Mutating a minibinder against a Thermotogales phosphoesterase

The surface covered by the starting binder was a largely nonpolar patch on a phosphoesterase from Thermotogales, formed by two short helical stretches and a neighboring loop, with charged residues at its rim. The binder, a helical protein of 87 residues, lay against it with its second and third helices. All structures and outcomes here were computed, with the effect of each mutation inferred from a predicted complex and never measured.

Target sequence: MRFLVISDLHIPTRNFQVHPKIVEIAKECDGIFALGDFVDLNTVLLLQSLNRNFHGVFGNMDDYDVKDYLPAQKVVKIGKFTIGLTHGSGSHIRIPERIVNWFDNDVNVILYGHSHVPDDRVYRGKRFINPGTAMETYGIMEINGDSLKFEVFKEE

Starting binder, the first running best: MYFIKDPELRRLFAEARERVRRAGERWLASGSEEDEEELLRTIRSEWAEILHRAIRSRKSADDILDIYLAYVEFTSAYLELLRRARQ

Variant 1. R44D+H52E+Y68L changed both contacting helices. In helix 2, Arg44 had formed a salt bridge with target Asp63 and His52 had rested on target Leu45. In helix 3, Tyr68 had lain against target Val18, Asn42, Thr43 and Leu46, with a hydrogen bond to Thr43. The predicted affinity of this variant, set against the running best, came out behind. No reliable pose emerged. An aspartate facing Asp63 and the loss of the tyrosine ring were both plausible liabilities, but their effects could not be separated.

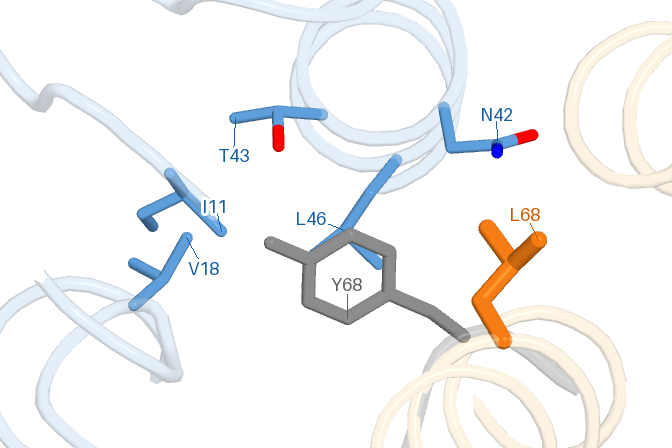
Y68L overlaid on the earlier pose near target Val18, Asn42, Thr43 and Leu46, with the old side chain gray, the new one orange and target residues blue. These views use one predicted model apiece and draw its polar contacts as dashes; some don't hold up in repeat predictions, and the text doesn't count them.

Variant 2. D62N+I64E+L65M altered the early part of helix 3, where Asp62 had paired with target Lys27, Ile64 had touched target Ser49, and Leu65 had sat against target Val23 and Leu46. The model suggested that these mutations left affinity lower than before. The complex was too uncertain to read contacts from. Removing the charge opposite Lys27 while adding one beside a nonpolar patch may have been responsible.

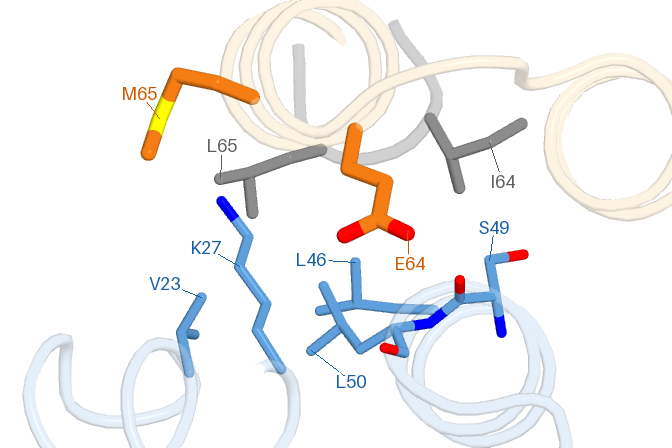
L65M and I64E overlaid on the earlier pose, with target Val23, Lys27, Leu46, Ser49 and Leu50.

Variant 3. W47Y+L51N+R58W involved binder Trp47, which had only grazed target Asn42, its helix 2 neighbor Leu51, which had pressed on target Asn42 and Leu45, and the loop residue Arg58, which had no lasting contact. The predicted binding verdict was unfavorable, and the binder found no dependable placement. L51N was a natural suspect because it put a polar amide against a leucine, although it was not tested alone.

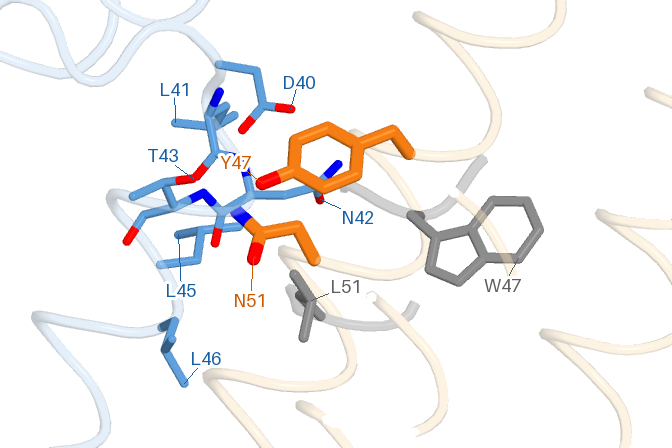
L51N and W47Y overlaid on the earlier pose, near target Asn42, Leu45 and Leu46.

Variant 4. Y68I replaced only the helix 3 tyrosine that had reached across target Val18, Asn42, Thr43 and Leu46. Modelled binding was worse than that of the running best, with no trustworthy pose. Isoleucine is nonpolar but shorter, branched near the backbone and without a hydroxyl, so the site probably needed more than a greasy side chain.

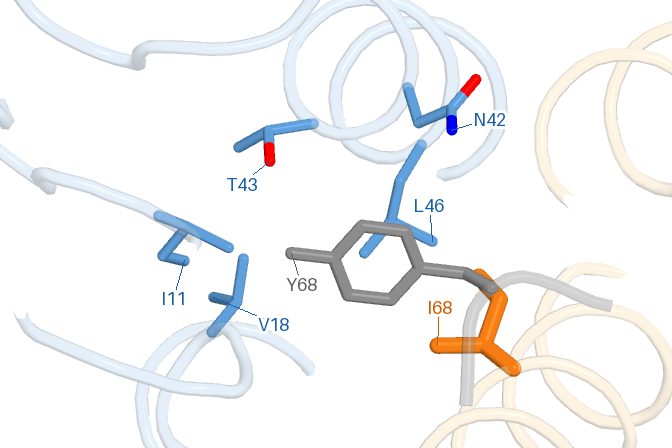
Y68I with target Ile11, Val18, Asn42, Thr43 and Leu46.

Variant 5. D62I put a nonpolar residue in place of the helix 3 aspartate that had formed a salt bridge with target Lys27. The predicted consequence for complex formation was a loss, and the docking became uncertain. Like the asparagine in variant 2, isoleucine offered the lysine no negative charge, which suggested that this pairing helped hold the binder in place.

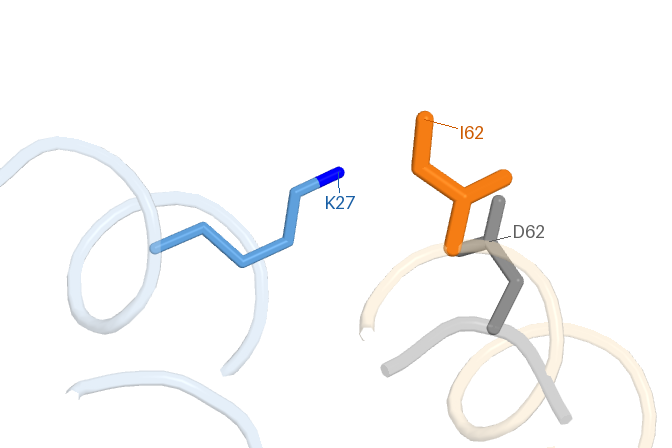
D62I beside target Lys27.

Variant 6. I64S shortened the helix 3 side chain that had leaned on target Ser49 and made it polar. In predicted affinity, the variant trailed the running best. No settled pose was found. A serine facing a serine might look compatible, but the bulk of the isoleucine probably mattered more than a possible hydrogen bond.

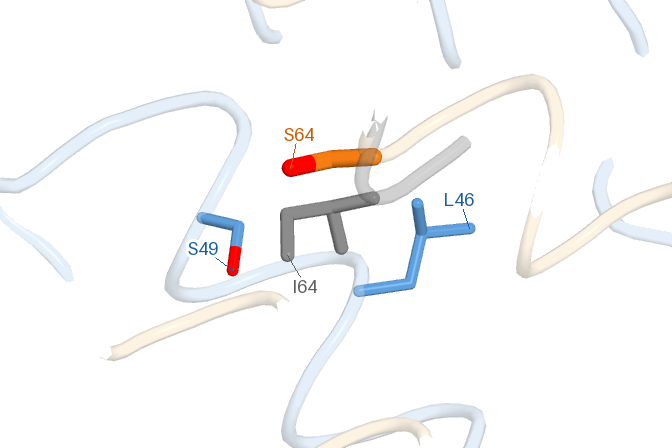
I64S overlaid on the earlier pose, with target Leu46 and Ser49.

Variant 7. I64T changed the same contact with target Ser49, this time keeping the branched shape of isoleucine. The model indicated that affinity fell, and again it could not place the binder with confidence. Glutamate, serine and threonine all made this position more polar, so the likely need was for nonpolar surface, consistent with target Leu46 and Leu50 lying nearby.

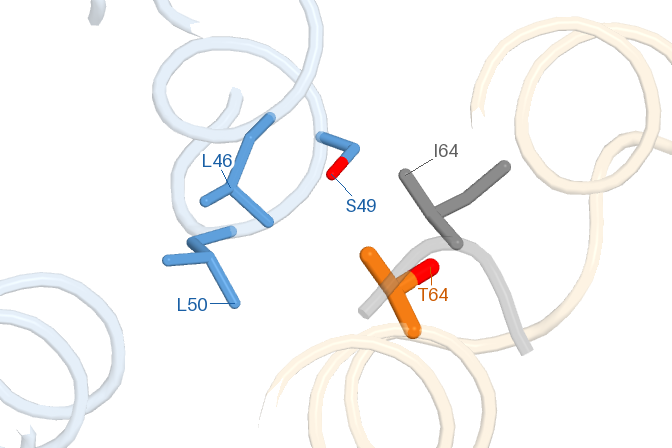
I64T with target Leu46, Ser49 and Leu50.

Variant 8. Y68M exchanged the ring that had covered target Val18 and Leu46, and the hydroxyl that had bonded to target Thr43, for a flexible nonpolar chain. The computed verdict on binding was unfavorable. No clear arrangement of the two proteins resulted. Methionine can adapt to many pockets, but it presumably could not stand in for a flat, rigid ring with a polar tip.

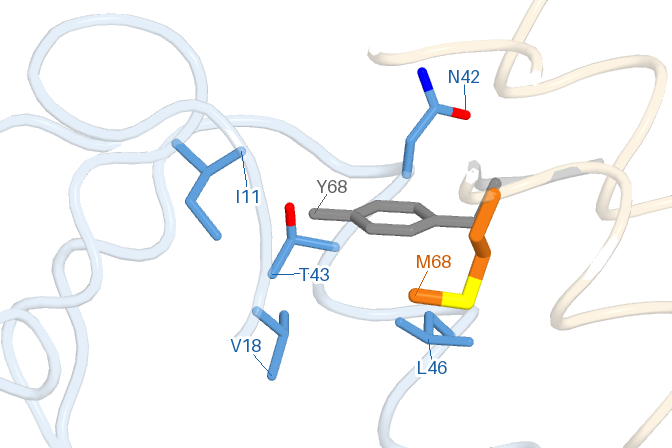
Y68M overlaid on the earlier pose, with target Val18, Asn42, Thr43 and Leu46.

Variant 9. Y68R placed a long, positively charged side chain where the tyrosine had met target Val18, Asn42, Thr43 and Leu46. Binding was predicted to be poorer than that of the running best, and the pose was unreliable. Arginine has reach and can donate hydrogen bonds, but it lacks the aromatic ring and would have brought a charge into mostly nonpolar surroundings.

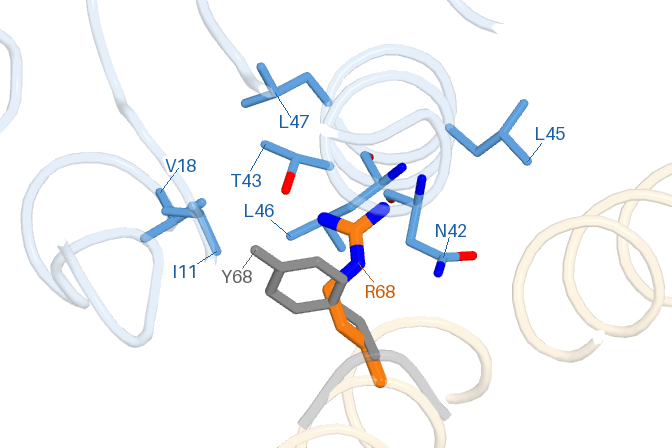
Y68R overlaid on the earlier pose, among target Val18, Asn42, Thr43, Leu45 and Leu46.

Variant 10. I55K+L65V+Y68E changed Ile55 in helix 2, which had touched target Leu45, together with Leu65 and Tyr68 in helix 3, which had covered target Val23 and Val18, respectively, and shared target Leu46. The computed effect on complex formation was a loss, with no credible pose. The variant added charges to the nonpolar face and shortened a leucine, and no single mutation could be blamed. It did fit the pattern in which every replacement of Tyr68 had fared worse.

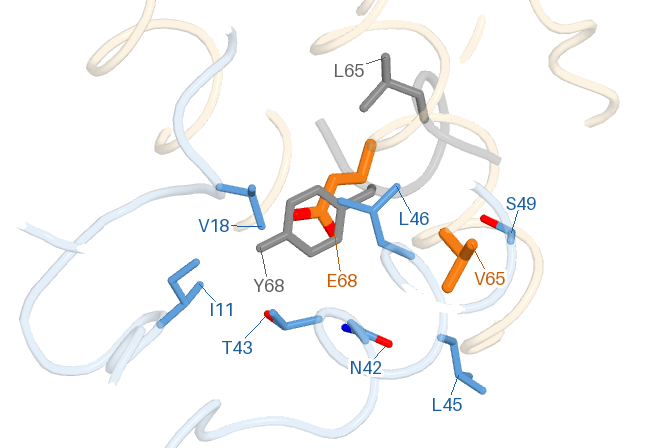
Y68E and L65V with target Val18, Asn42, Thr43, Leu45, Leu46 and Ser49.

Variant 11. I55V trimmed one carbon from the helix 2 residue lying on target Leu45. Against the running best, still the starting design, its predicted affinity came out behind. The binder's position was poorly defined. Valine may have been too short to reach the leucine, and sensitivity to so small a change hinted that the starting pose was only marginally stable.

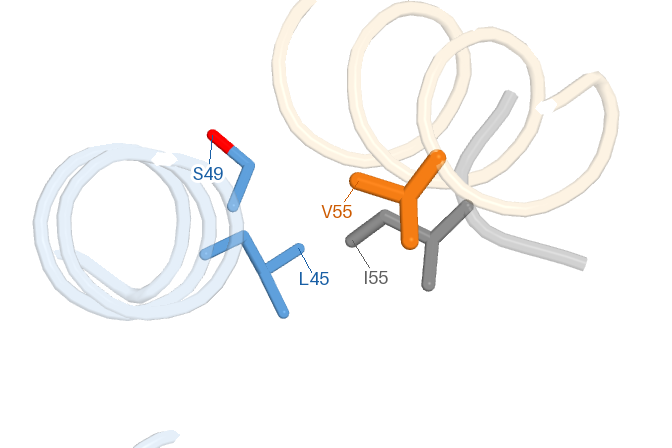
I55V near target Leu45 and Ser49.

Variant 12. H52Q swapped the helix 2 histidine that had rested on target Leu45 for a neutral, flexible amide. The model suggested that affinity was far higher than before, and this variant became the running best. Gln52 itself only brushed target Asn42, but the whole binder shifted. Binder Leu40 and Ile43 now met target Phe16, and Arg44 lay against target Pro12. The salt bridge from Arg44 to target Asp63 was lost, as were the backbone hydrogen bond from binder Ala48 to target Asn42 and the contact of Ile64 with target Ser49. The glutamine's own contact did not explain the gain. Possibly removing the histidine ring let helix 2 settle where it could bury Phe16. Glutamate had also removed that ring in variant 1, but it carried a charge and came with other mutations.

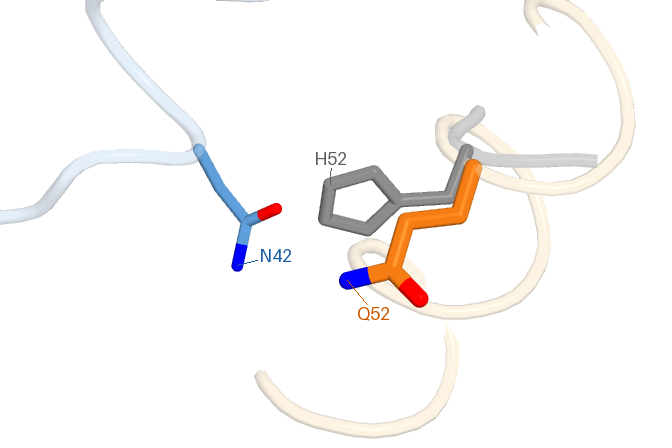
H52Q near target Asn42, with the old binder overlaid on the new pose.

Variant 13. I4V+R17K+R44Q was built on the H52Q design. Ile4, in a loop, and Arg17, in helix 1, had made no persistent target contact, while Arg44 had lain against target Pro12. The predicted binding verdict was favorable, and all three mutations were carried forward in the new running best. Val4 and Lys17 stayed off the interface. Gln44 kept the contact with Pro12, added one with target Phe16 and formed a hydrogen bond to the Phe16 backbone. An amide suits the exposed backbone of a loop, and the arginine had already lost its salt bridge. R44Q was therefore the likeliest contributor, though it was not isolated.

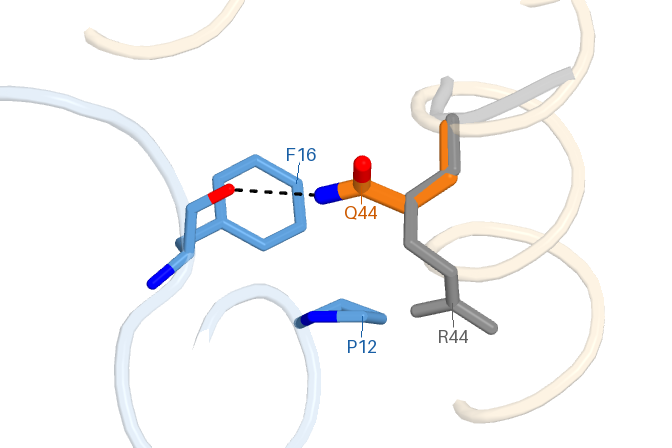
R44Q with target Pro12 and Phe16.

Variant 14. Y71H+T75S+S76E altered the later part of helix 3. Tyr71, which had contacted target Asp40 and Asn42 at the start, no longer had a regular partner, and Thr75 and Ser76 only skimmed target Gln17. Modelled binding was far worse than that of the running best, and no convincing pose remained. Such light contacts did not account for so large a drop. The mutations may have disturbed the binder's own packing or placed a charge too near the target loop.

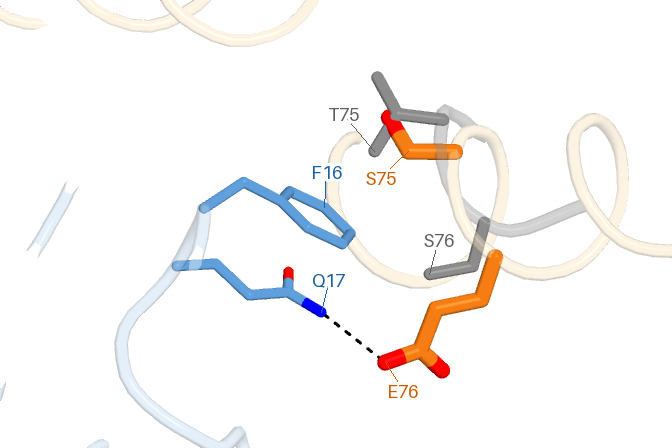
S76E and T75S near target Phe16 and Gln17.

Variant 15. A14E introduced a negative charge in helix 1, at a position with no stable target contact. The prediction showed essentially no difference in complex formation, and the mutation was not kept. Glu14 likewise stayed clear of the target, which probably explained why it was tolerated.

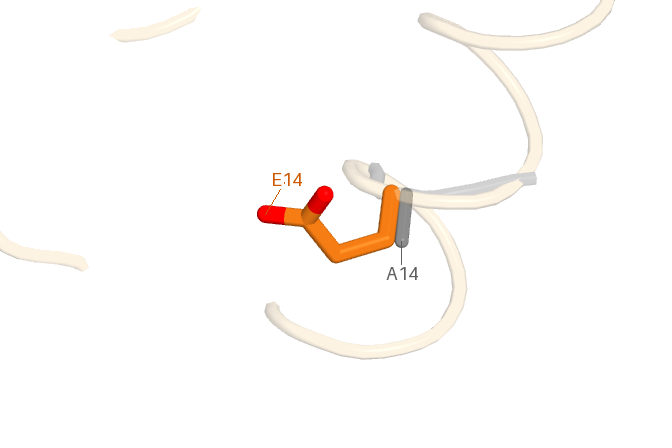
A14E on the binder, with no target residue close enough to be drawn.

Variant 16. Q52H+T75S+A85L restored the original histidine in helix 2 and changed two residues in helix 3. Gln52 had lightly touched target Asn42, Thr75 had lightly touched target Gln17, and Ala85 had been off the interface. The predicted affinity came out far behind that of the running best, with no well-defined pose. Reversal of H52Q was the most plausible cause, given variant 12. However, T75S had also been present in variant 14, and neither it nor A85L could be excluded.

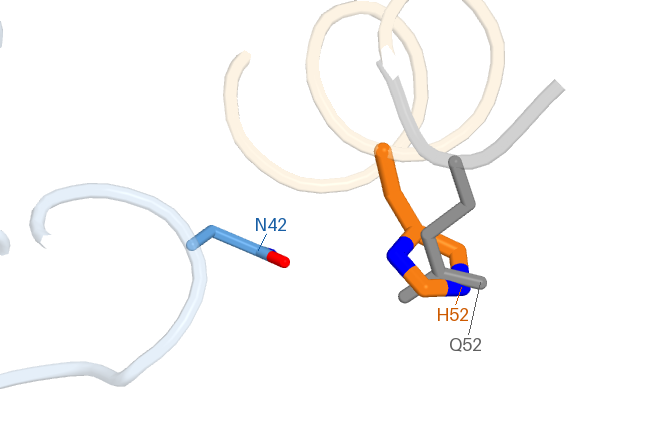
Q52H near target Asn42.

The best design overall was variant 13, carrying I4V+R17K+R44Q+H52Q. It was predicted to bind far better than the starting design, and its modelled interface was confident.

Final binder: MYFVKDPELRRLFAEAKERVRRAGERWLASGSEEDEEELLRTIQSEWAEILQRAIRSRKSADDILDIYLAYVEFTSAYLELLRRARQ

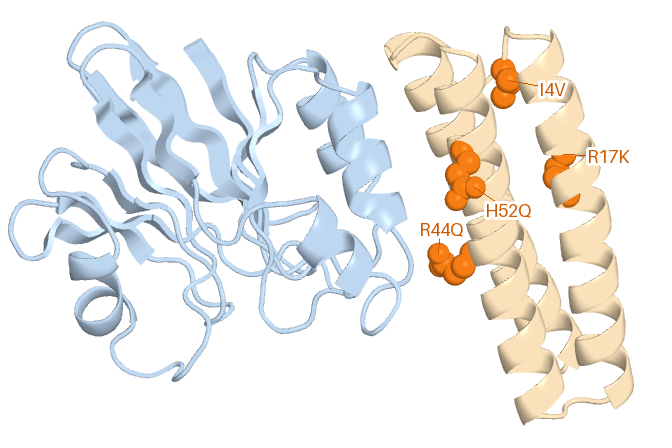
The whole final complex, with the target pale blue, the binder pale orange and the side chains that differ from the start as orange spheres.

The predictions favored a binder that covered both the target's exposed loop and the nonpolar faces of its adjoining helices. On helix 2, nonpolar Leu40 and Ile43 covered target Phe16, the amide of Gln44 bonded to that residue's backbone, and Leu51 lay on target Asn42, Leu45 and Leu46. Position 52 did much better with glutamine than histidine, despite making little contact.

On helix 3, the predictions favored tyrosine at position 68, which in the final pose packed against target Val18, Val23 and Leu46 and bonded to the Val18 backbone. They also favored an acidic residue at 62 opposite target Lys27 and a bulky nonpolar one at 64, which ended up on target Leu50. Binder Ala61, Leu65, Leu69 and Val72 completed a nonpolar face over target Gln17, Pro20, Val23, Glu24, Lys27 and Leu50.

The changes to avoid, as tested in the starting pose, were nonaromatic residues at 68, loss of the charge at 62, polar residues at 64 and shortening of Ile55. In the later pose, the combined changes at 71, 75 and 76 were strongly disfavored, so a position with little target contact was not necessarily free to vary.